Scientist: The target is a bacterial CYTH domain-containing protein: METEFEATFPNIDKNVAREKLKSLGALLKRPEYTQKRVVFNLPTGHEIKGGWLRVRDEGDKTTMSLKVINGSRIEDQKEIYLEVSGFQQAELFLMSIGCERKAYQESKRELWILDNVEITIDEWPFLEPYMEVEGKSKESVKHVSEKLGFDFDKALFCSVAKLYNLKYGISEDIINNQTPEITFEGKNPFGKNETK

The starting nanobody, numbered sequentially along its chain, is: EVQLVESGGGLVQPGGSLRLSCAASGRTDSFVGVGWYRQAPGKGRELVAGINTVLGITGYADSVKGRFTISRDNAKNTLYLQMNSLRPEDTAVYYCAFANGNIESLRRGRVAYWGQGTLVTVSS

Computed backbone of the complex, before any changes:
């Protein structure tokens, strides 16, 4: 399991971010595309604190990951990453060994590269776009984040559930475990708190 | 986005047989744990039979073992419950159920989709 050195910066403007990336000479590696995923609990009796499984359709490939976020530091983010032959087969595999699907979720992603660091512009339903900066070390992530004009002391090291929590005031537990769909065409599952 | 529709319920004498059907529509090909529950008057729902759609493994409540057989027709997206040697205590509304996990999810009562139910009455 490898550390995923990744910083999250919420509430960005896509066009402003794109212009900043261009001005710094960043390479647009993949234009905006749709991601579709199912997330799973681990089997009963085999839980990992802060851990979950994800099968994700990337459009051009399907991935499967064990993700663990157990703490609030950049080094507390860990992943085992696989490419798999098919979305449906990966779901059937995980459920056959005792995992349970807990949510279906859509998002949009755009991928840039600067100084061998990955930068994504991400949009999830009912949430402002945000940026992720991911690299091989904390120092490389910090360096690129500051080049982009971010204050690294304000970076978040979290899943998207924290961003929904900050916007809507709903606990991450409800978002992670009681929100079976988050889709662009669906109803806002957090709508009662939206105006605040 | 799965719809489940049961049929085949009715009135039958003790010792008789019925075959229940559950027609599934929508995204049905990504489910592993599927089965049948029943709810007798004044009681909670209980799992009667489950099948793992990938491995073909079945499981039954002790009260129906040897009398009931769960099966699936993959081509028609249809789940069956063959009920033989019926007894008055088998009188219940029978529900088709699909889980977000395997048969163990059903045993724990964790159901993603329910059918509307079909009434089975065993009476002389």
């Amino acid at each position: 399991m490898e550390t995923e050195f990744e910083a999250t910066f919420p509430n960005i403007d896509k066009n402003v971010a794109r212009e900043k990336l261009k001005s710094l000479g960043a390479l647009l590696k993949r234009p905006e595309y749709t991601q579709k995923r199912v997330v799973f609990n681990l089997p009963t009796g085999h839980e990992i604190k802060g851990g979950w499984l994800r099968v994700r359709d990337e459009g051009d490939k399907t991935t499967m990951s064990l993700k663990v976020i157990n703490g609030s530091r950049i080094e507390d983010q860990k992943e085992i990453y696989l490419e798999v032959s098919g979305f449906q087969q990966a779901e059937l595999f995980l459920m056959s060994i005792g995992c349970e699907r807990k949510a279906y979720q859509e998002s949009k992603r755009e991928l840039w590269i600067l100084d061998n660091v990955e930068i994504t512009i991400d949009e999830w339903p009912f949430l402002e776009p945000y940026m992720e900066v991911e690299g091989k070390s904390k120092e490389s992530v910090k360096h690129v984040s500051e080049k982009l004009g971010f204050d690294f002391d304000k970076a978040l090291f979290c899943s998207v559930a924290k961003l929904y929590n900050l916007k809507y005031g709903i606990s991450e537990d409800i978002i992670n475990n009681q929100t079976p769909e988050i889709t662009f065409e669906g109803k806002n599952p957090f709508g009662k708190n939206e105006t605040k | 986005e799965v719809q489940l529709v049961e049929s085949g319920g009715g009135l039958v004498q003790p010792g008789g047989s019925l075959r229940l059907s559950c027609a599934a529509s929508g995204r049905t090909d990504s489910f592993v744990g599927v089965g049948w529950y029943r709810q007798a008057p004044g009681k909670g729902r209980e799992l009667v039979a489950g099948i793992n759609t990938v491995l073909g493994i079945t499981g039954y409540a002790d009260s129906v073992k040897g009398r009931f057989t769960i099966s699936r027709d993959n081509a028609k997206n249809t789940l069956y419950l063959q009920m033989n040697s019926l007894r008055p205590e088998d009188t219940a509304v029978y529900y088709c159920a699909f889980a977000n996990g395997n048969i163990e999810s059903l045993r724990r009562g964790r159901v993603a989709y329910w059918g509307q139910g079909t009434l089975v009455t065993v009476s002389s």

Colleague: Every structure and binding outcome here is a prediction from a modeled interface, not a measurement.

Scientist: How does V54L/R108F, in the binder's CDR2 and CDR3, fare?

Colleague: Predicted affinity is lower than for the starting design. Leucine still rests against target L92, but phenylalanine does not keep arginine's contact with target T44. That loss may be the cost, though the mutations are not separated.

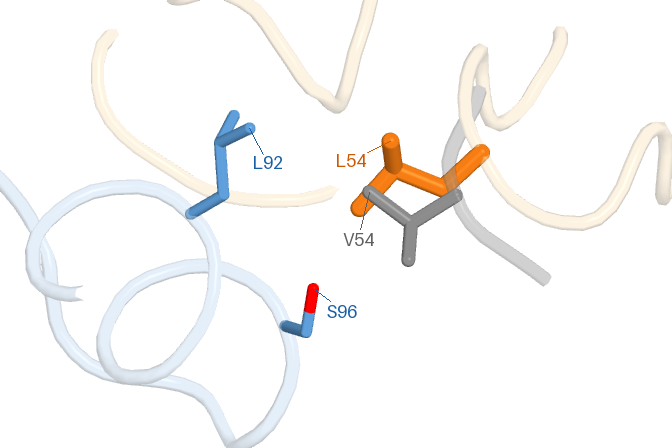
V54L is shown near target L92 and S96, with the old side chain gray, the new one orange and target residues blue. Dashes in these pictures mark polar contacts in a single prediction; some don't hold up in repeat predictions, and the text doesn't count them.

Scientist: What about F31D in CDR1?

Colleague: It is far inferior by the score. Aspartate forms a salt bridge with target R101, where the ring used to lie. Despite some new packing nearby, binder N100 loses its side-chain hydrogen bond to that arginine, and binder V54 leaves target L92. Complementary charge apparently cannot replace the ring.

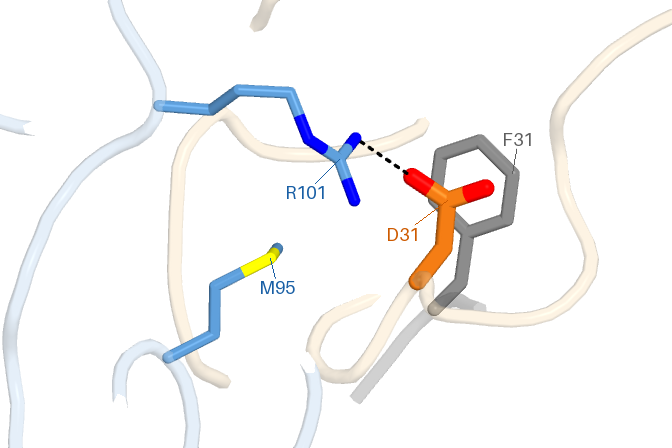
F31D is shown with target M95 and R101.

Scientist: And N100I in CDR3?

Colleague: The predicted effect is negative. Isoleucine keeps the backbone pairing with target R101 but cannot make asparagine's side-chain hydrogen bond, and leans on target E100 instead. Binder S30 also loses its bond to target R101, and binder R108 its contact with target T44. A new contact between binder R27 and target Y104 evidently does not compensate.

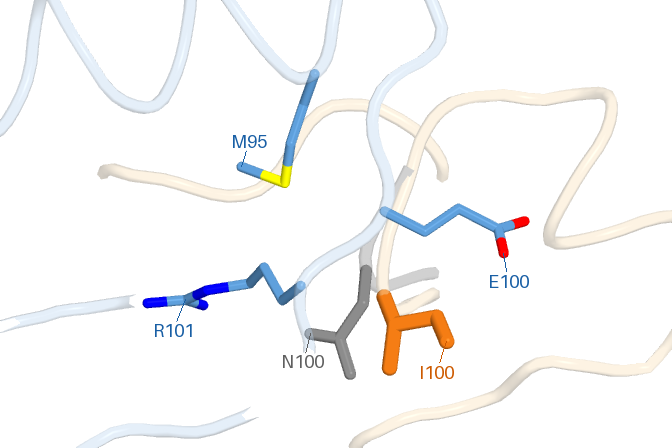
N100I appears beside target M95, E100 and R101.

Scientist: What happens with D29S/V32I, both in CDR1?

Colleague: The pair is predicted to be harmful. Serine gives up aspartate's packing and backbone hydrogen bond with target Q88. The larger isoleucine keeps target L92 and M95 and reaches S96, but binder V54 loses its hold on L92. Either mutation could be responsible.

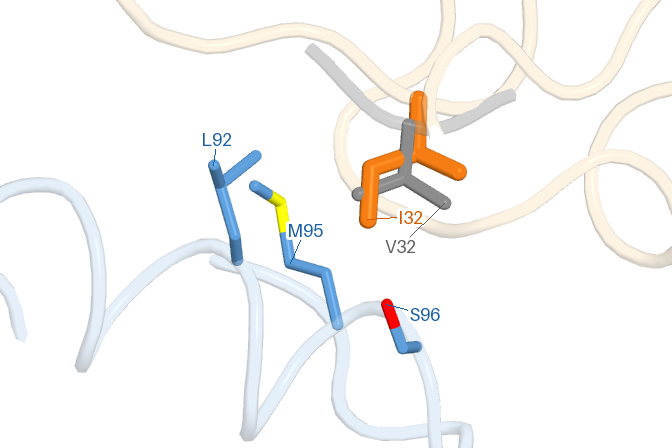
V32I is drawn with target L92, M95 and S96.

Scientist: Suppose the candidate is D29S/V54Q instead?

Colleague: Predicted affinity is about the same, so the starting design remains the incumbent. Here serine hydrogen-bonds to target Q88, while glutamine lies against target L92 as valine did. Both positions seem to tolerate change when their partners stay engaged.

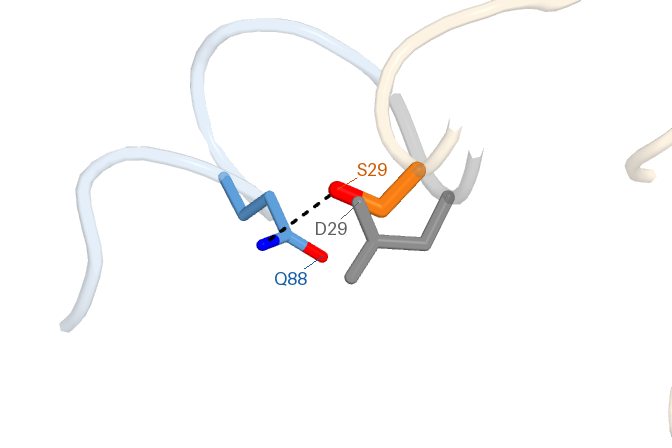
D29S is shown beside target Q88.

Scientist: How about F31N/R108L, spanning CDR1 and CDR3?

Colleague: The predicted effect is strongly negative. The mutations remove the ring lying on target R101 and the long side chain reaching target T44. The candidate cannot be placed reliably on the target, so its new contacts are unknown.

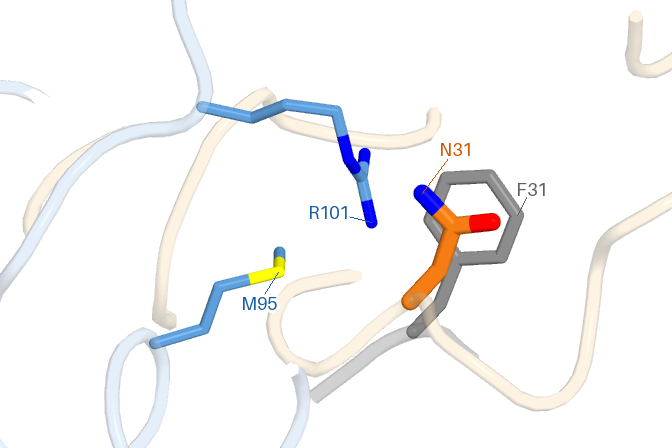
F31N appears with target M95 and R101.

Scientist: What does N100F/R110N do in CDR3?

Colleague: It is far inferior by the score, and its binding geometry is uncertain. Phenylalanine cannot supply asparagine's side-chain hydrogen bond to target R101, and a neutral residue at binder position 110 cannot form the salt bridge to target E100. Losing both polar links is a plausible explanation.

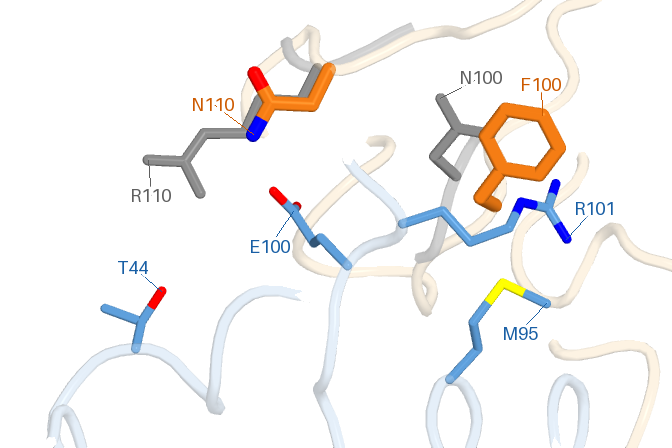
N100F/R110N is laid onto the incumbent's pose, with target T44, M95, E100 and R101.

Scientist: And D29L/F31K in CDR1?

Colleague: Predicted affinity is lower. The nanobody sits differently, and neither new side chain touches the target consistently, whereas the originals met target Q88 and R101. Lysine might be repelled by that arginine, but its effect cannot be separated from leucine's.

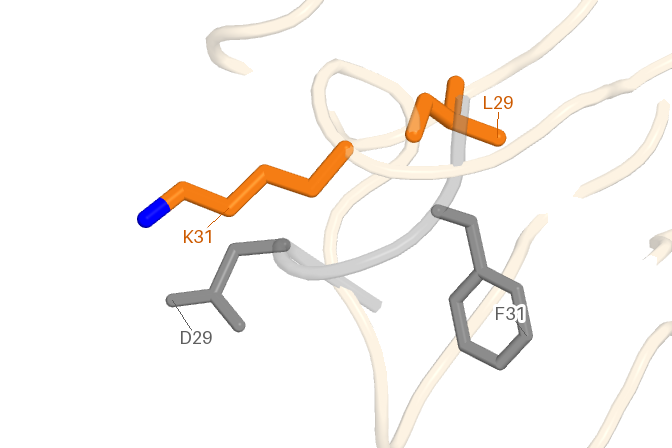
D29L/F31K is shown with the old binder laid onto the new pose.

Scientist: Where does the CDR3 pair N100D/R108L land?

Colleague: It is predicted to be very harmful. Aspartate retains the backbone pairing and packing with target R101 and makes a salt bridge to it. Leucine only grazes target T44, which now hydrogen-bonds to binder R110. These contacts do not explain so large a drop, although stripping water from a charged aspartate could be costly.

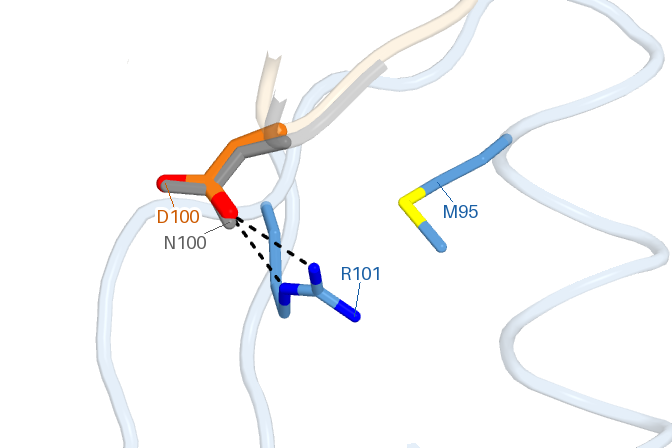
N100D is drawn beside target M95 and R101.

Scientist: What about G101P/S105Y, also in CDR3?

Colleague: Predicted affinity is much lower, and no dependable arrangement emerges. Binder G101 originally brushes target M95, C99 and E100, while binder S105 hydrogen-bonds to that glutamate. Proline may distort the backbone next to binder N100, or tyrosine may be too bulky.

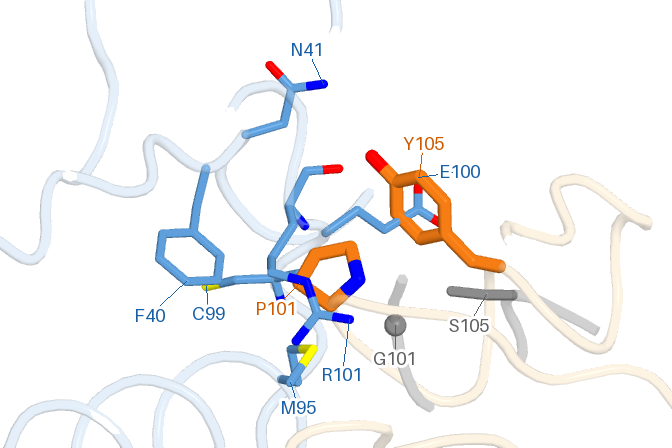
G101P/S105Y is laid onto the incumbent's pose, with target F40, N41, M95, C99, E100 and R101.

Scientist: How does F31L do on its own?

Colleague: The predicted effect is strongly negative. Leucine scarcely reaches target R101, and binder N100 again loses its side-chain hydrogen bond there. Hydrophobicity alone seems insufficient. A flat aromatic ring can lie along an arginine and may position it for its other partners.

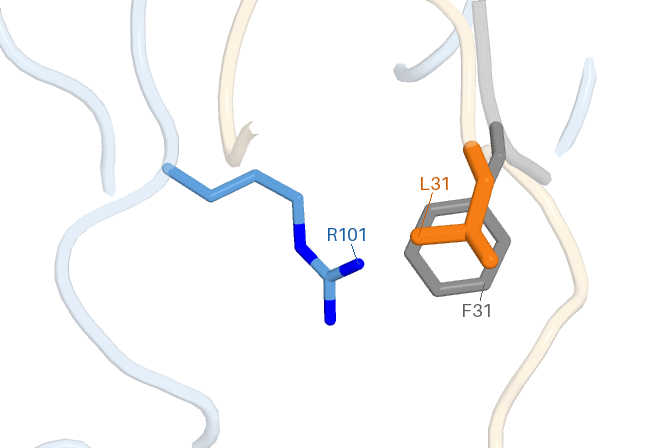
F31L appears next to target R101.

Scientist: What comes of V34M/S105T, in CDR1 and CDR3?

Colleague: This candidate is superior by the score and becomes the incumbent. Threonine, with its extra methyl group, packs against target E100 where serine made a hydrogen bond. Binder position 34 has no stable target contact before or after, so methionine might act within the nanobody. Neither mutation can be credited alone.

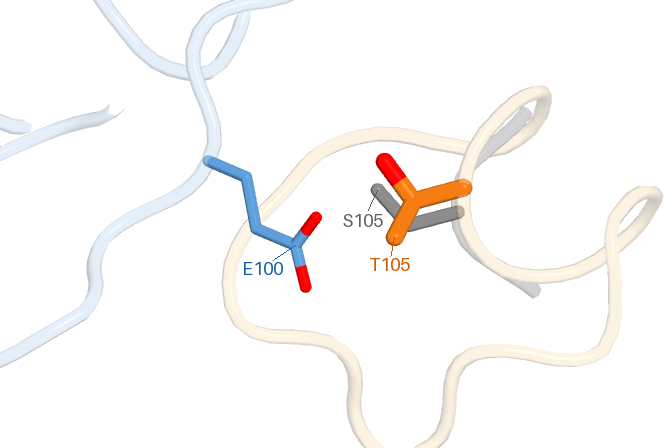
S105T is shown with target E100.

Scientist: On that background, what does G101R/R108P do in CDR3?

Colleague: It is predicted to be very harmful, with no trustworthy placement on the target. Arginine may not fit where glycine skims target M95, C99 and E100. Proline also removes the side chain that, in this incumbent, both touches and hydrogen-bonds to target T44.

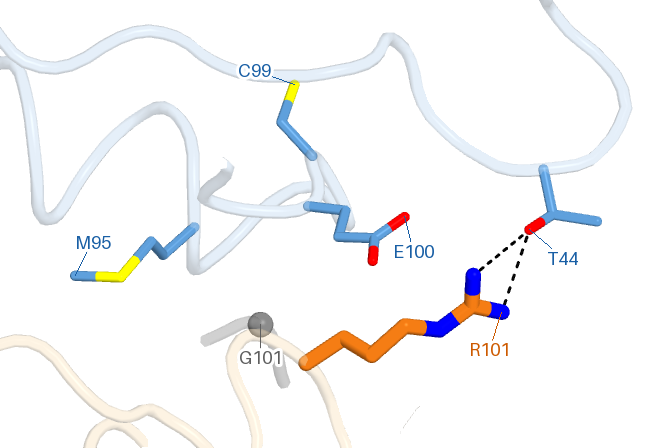
G101R is drawn with target T44, M95, C99 and E100.

Scientist: And T53P in CDR2?

Colleague: Predicted affinity is higher, so it joins V34M/S105T in the incumbent. Neither threonine nor proline makes a lasting target contact, but neighboring binder N52 gains a hydrogen bond to target S96. Proline restricts the backbone and may hold the loop in a shape that presents the asparagine.

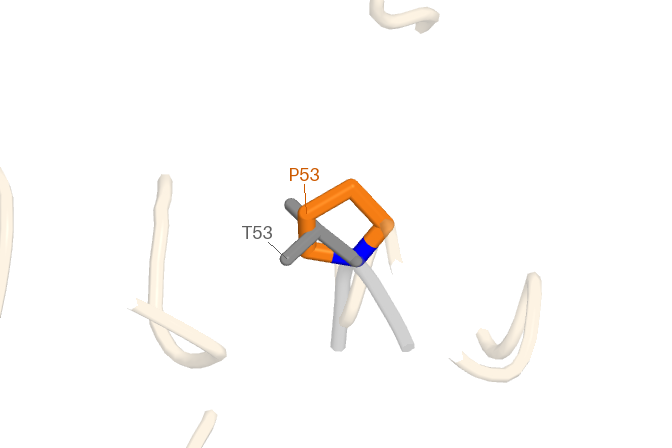
T53P is shown with no target residue close enough to draw.

Scientist: What is the effect of F31A in CDR1?

Colleague: It is far inferior to the incumbent by the score. Phenylalanine now only brushes target L92 and R101, yet with alanine those contacts disappear, and binder S30 and N100 each lose a hydrogen bond to that arginine. This suggests that the ring supports its neighbors even when its own contact is light.

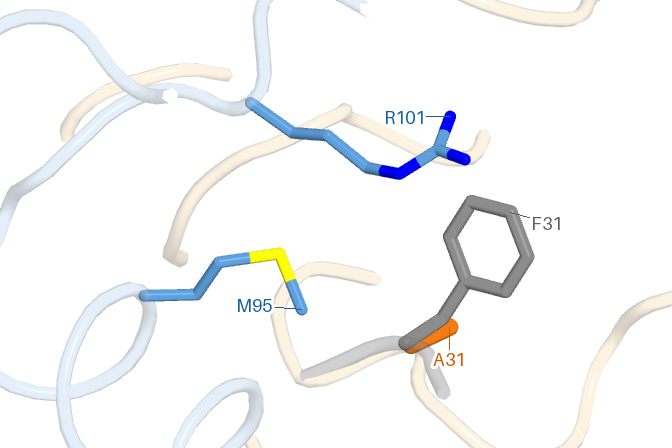
F31A appears with target M95 and R101.

Scientist: Which design is best overall?

Colleague: The one carrying V34M/T53P/S105T, which has a confidently modeled interface and much higher predicted affinity than the start: EVQLVESGGGLVQPGGSLRLSCAASGRTDSFVGMGWYRQAPGKGRELVAGINPVLGITGYADSVKGRFTISRDNAKNTLYLQMNSLRPEDTAVYYCAFANGNIETLRRGRVAYWGQGTLVTVSS

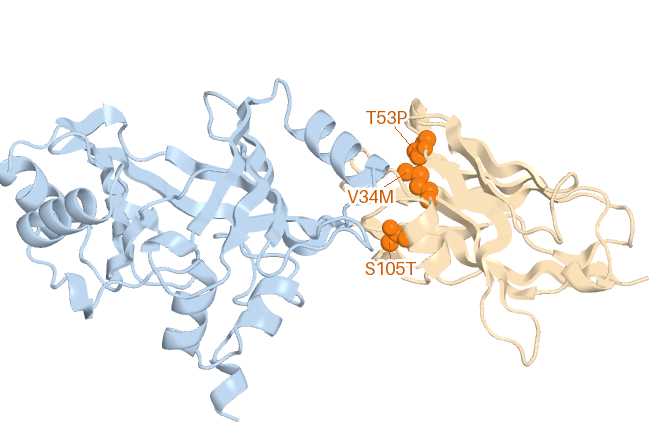
The final complex shows the target in pale blue and the binder in pale orange, with the V34M, T53P and S105T side chains as orange spheres.

Scientist: So what does this target want from a binder?

Colleague: The predictions favor a polar network on the target's strand. Binder S30 and N100 hydrogen-bond to target R101, apparently supported by aromatic F31, while positively charged binder R110 pairs with target E100. Binder R108 supplies a long, hydrogen-bonding side chain for T44 in a target loop.

On the target's helix, they favor hydrophobic packing from binder V32 against L92 and M95, and from binder V54 against L92. Binder N52 hydrogen-bonds to target S96, and the backbone of binder D29 to target Q88. Serine at 29 and glutamine at 54 are tolerated together.

The predicted gains lie around these contacts, in proline at binder position 53 and in methionine at 34 combined with threonine at 105. The predictions disfavor replacing binder F31 or N100, even for a new salt bridge. Candidates altering binder G101, R108 or R110 also fare worse, although each of those mutations comes paired with another.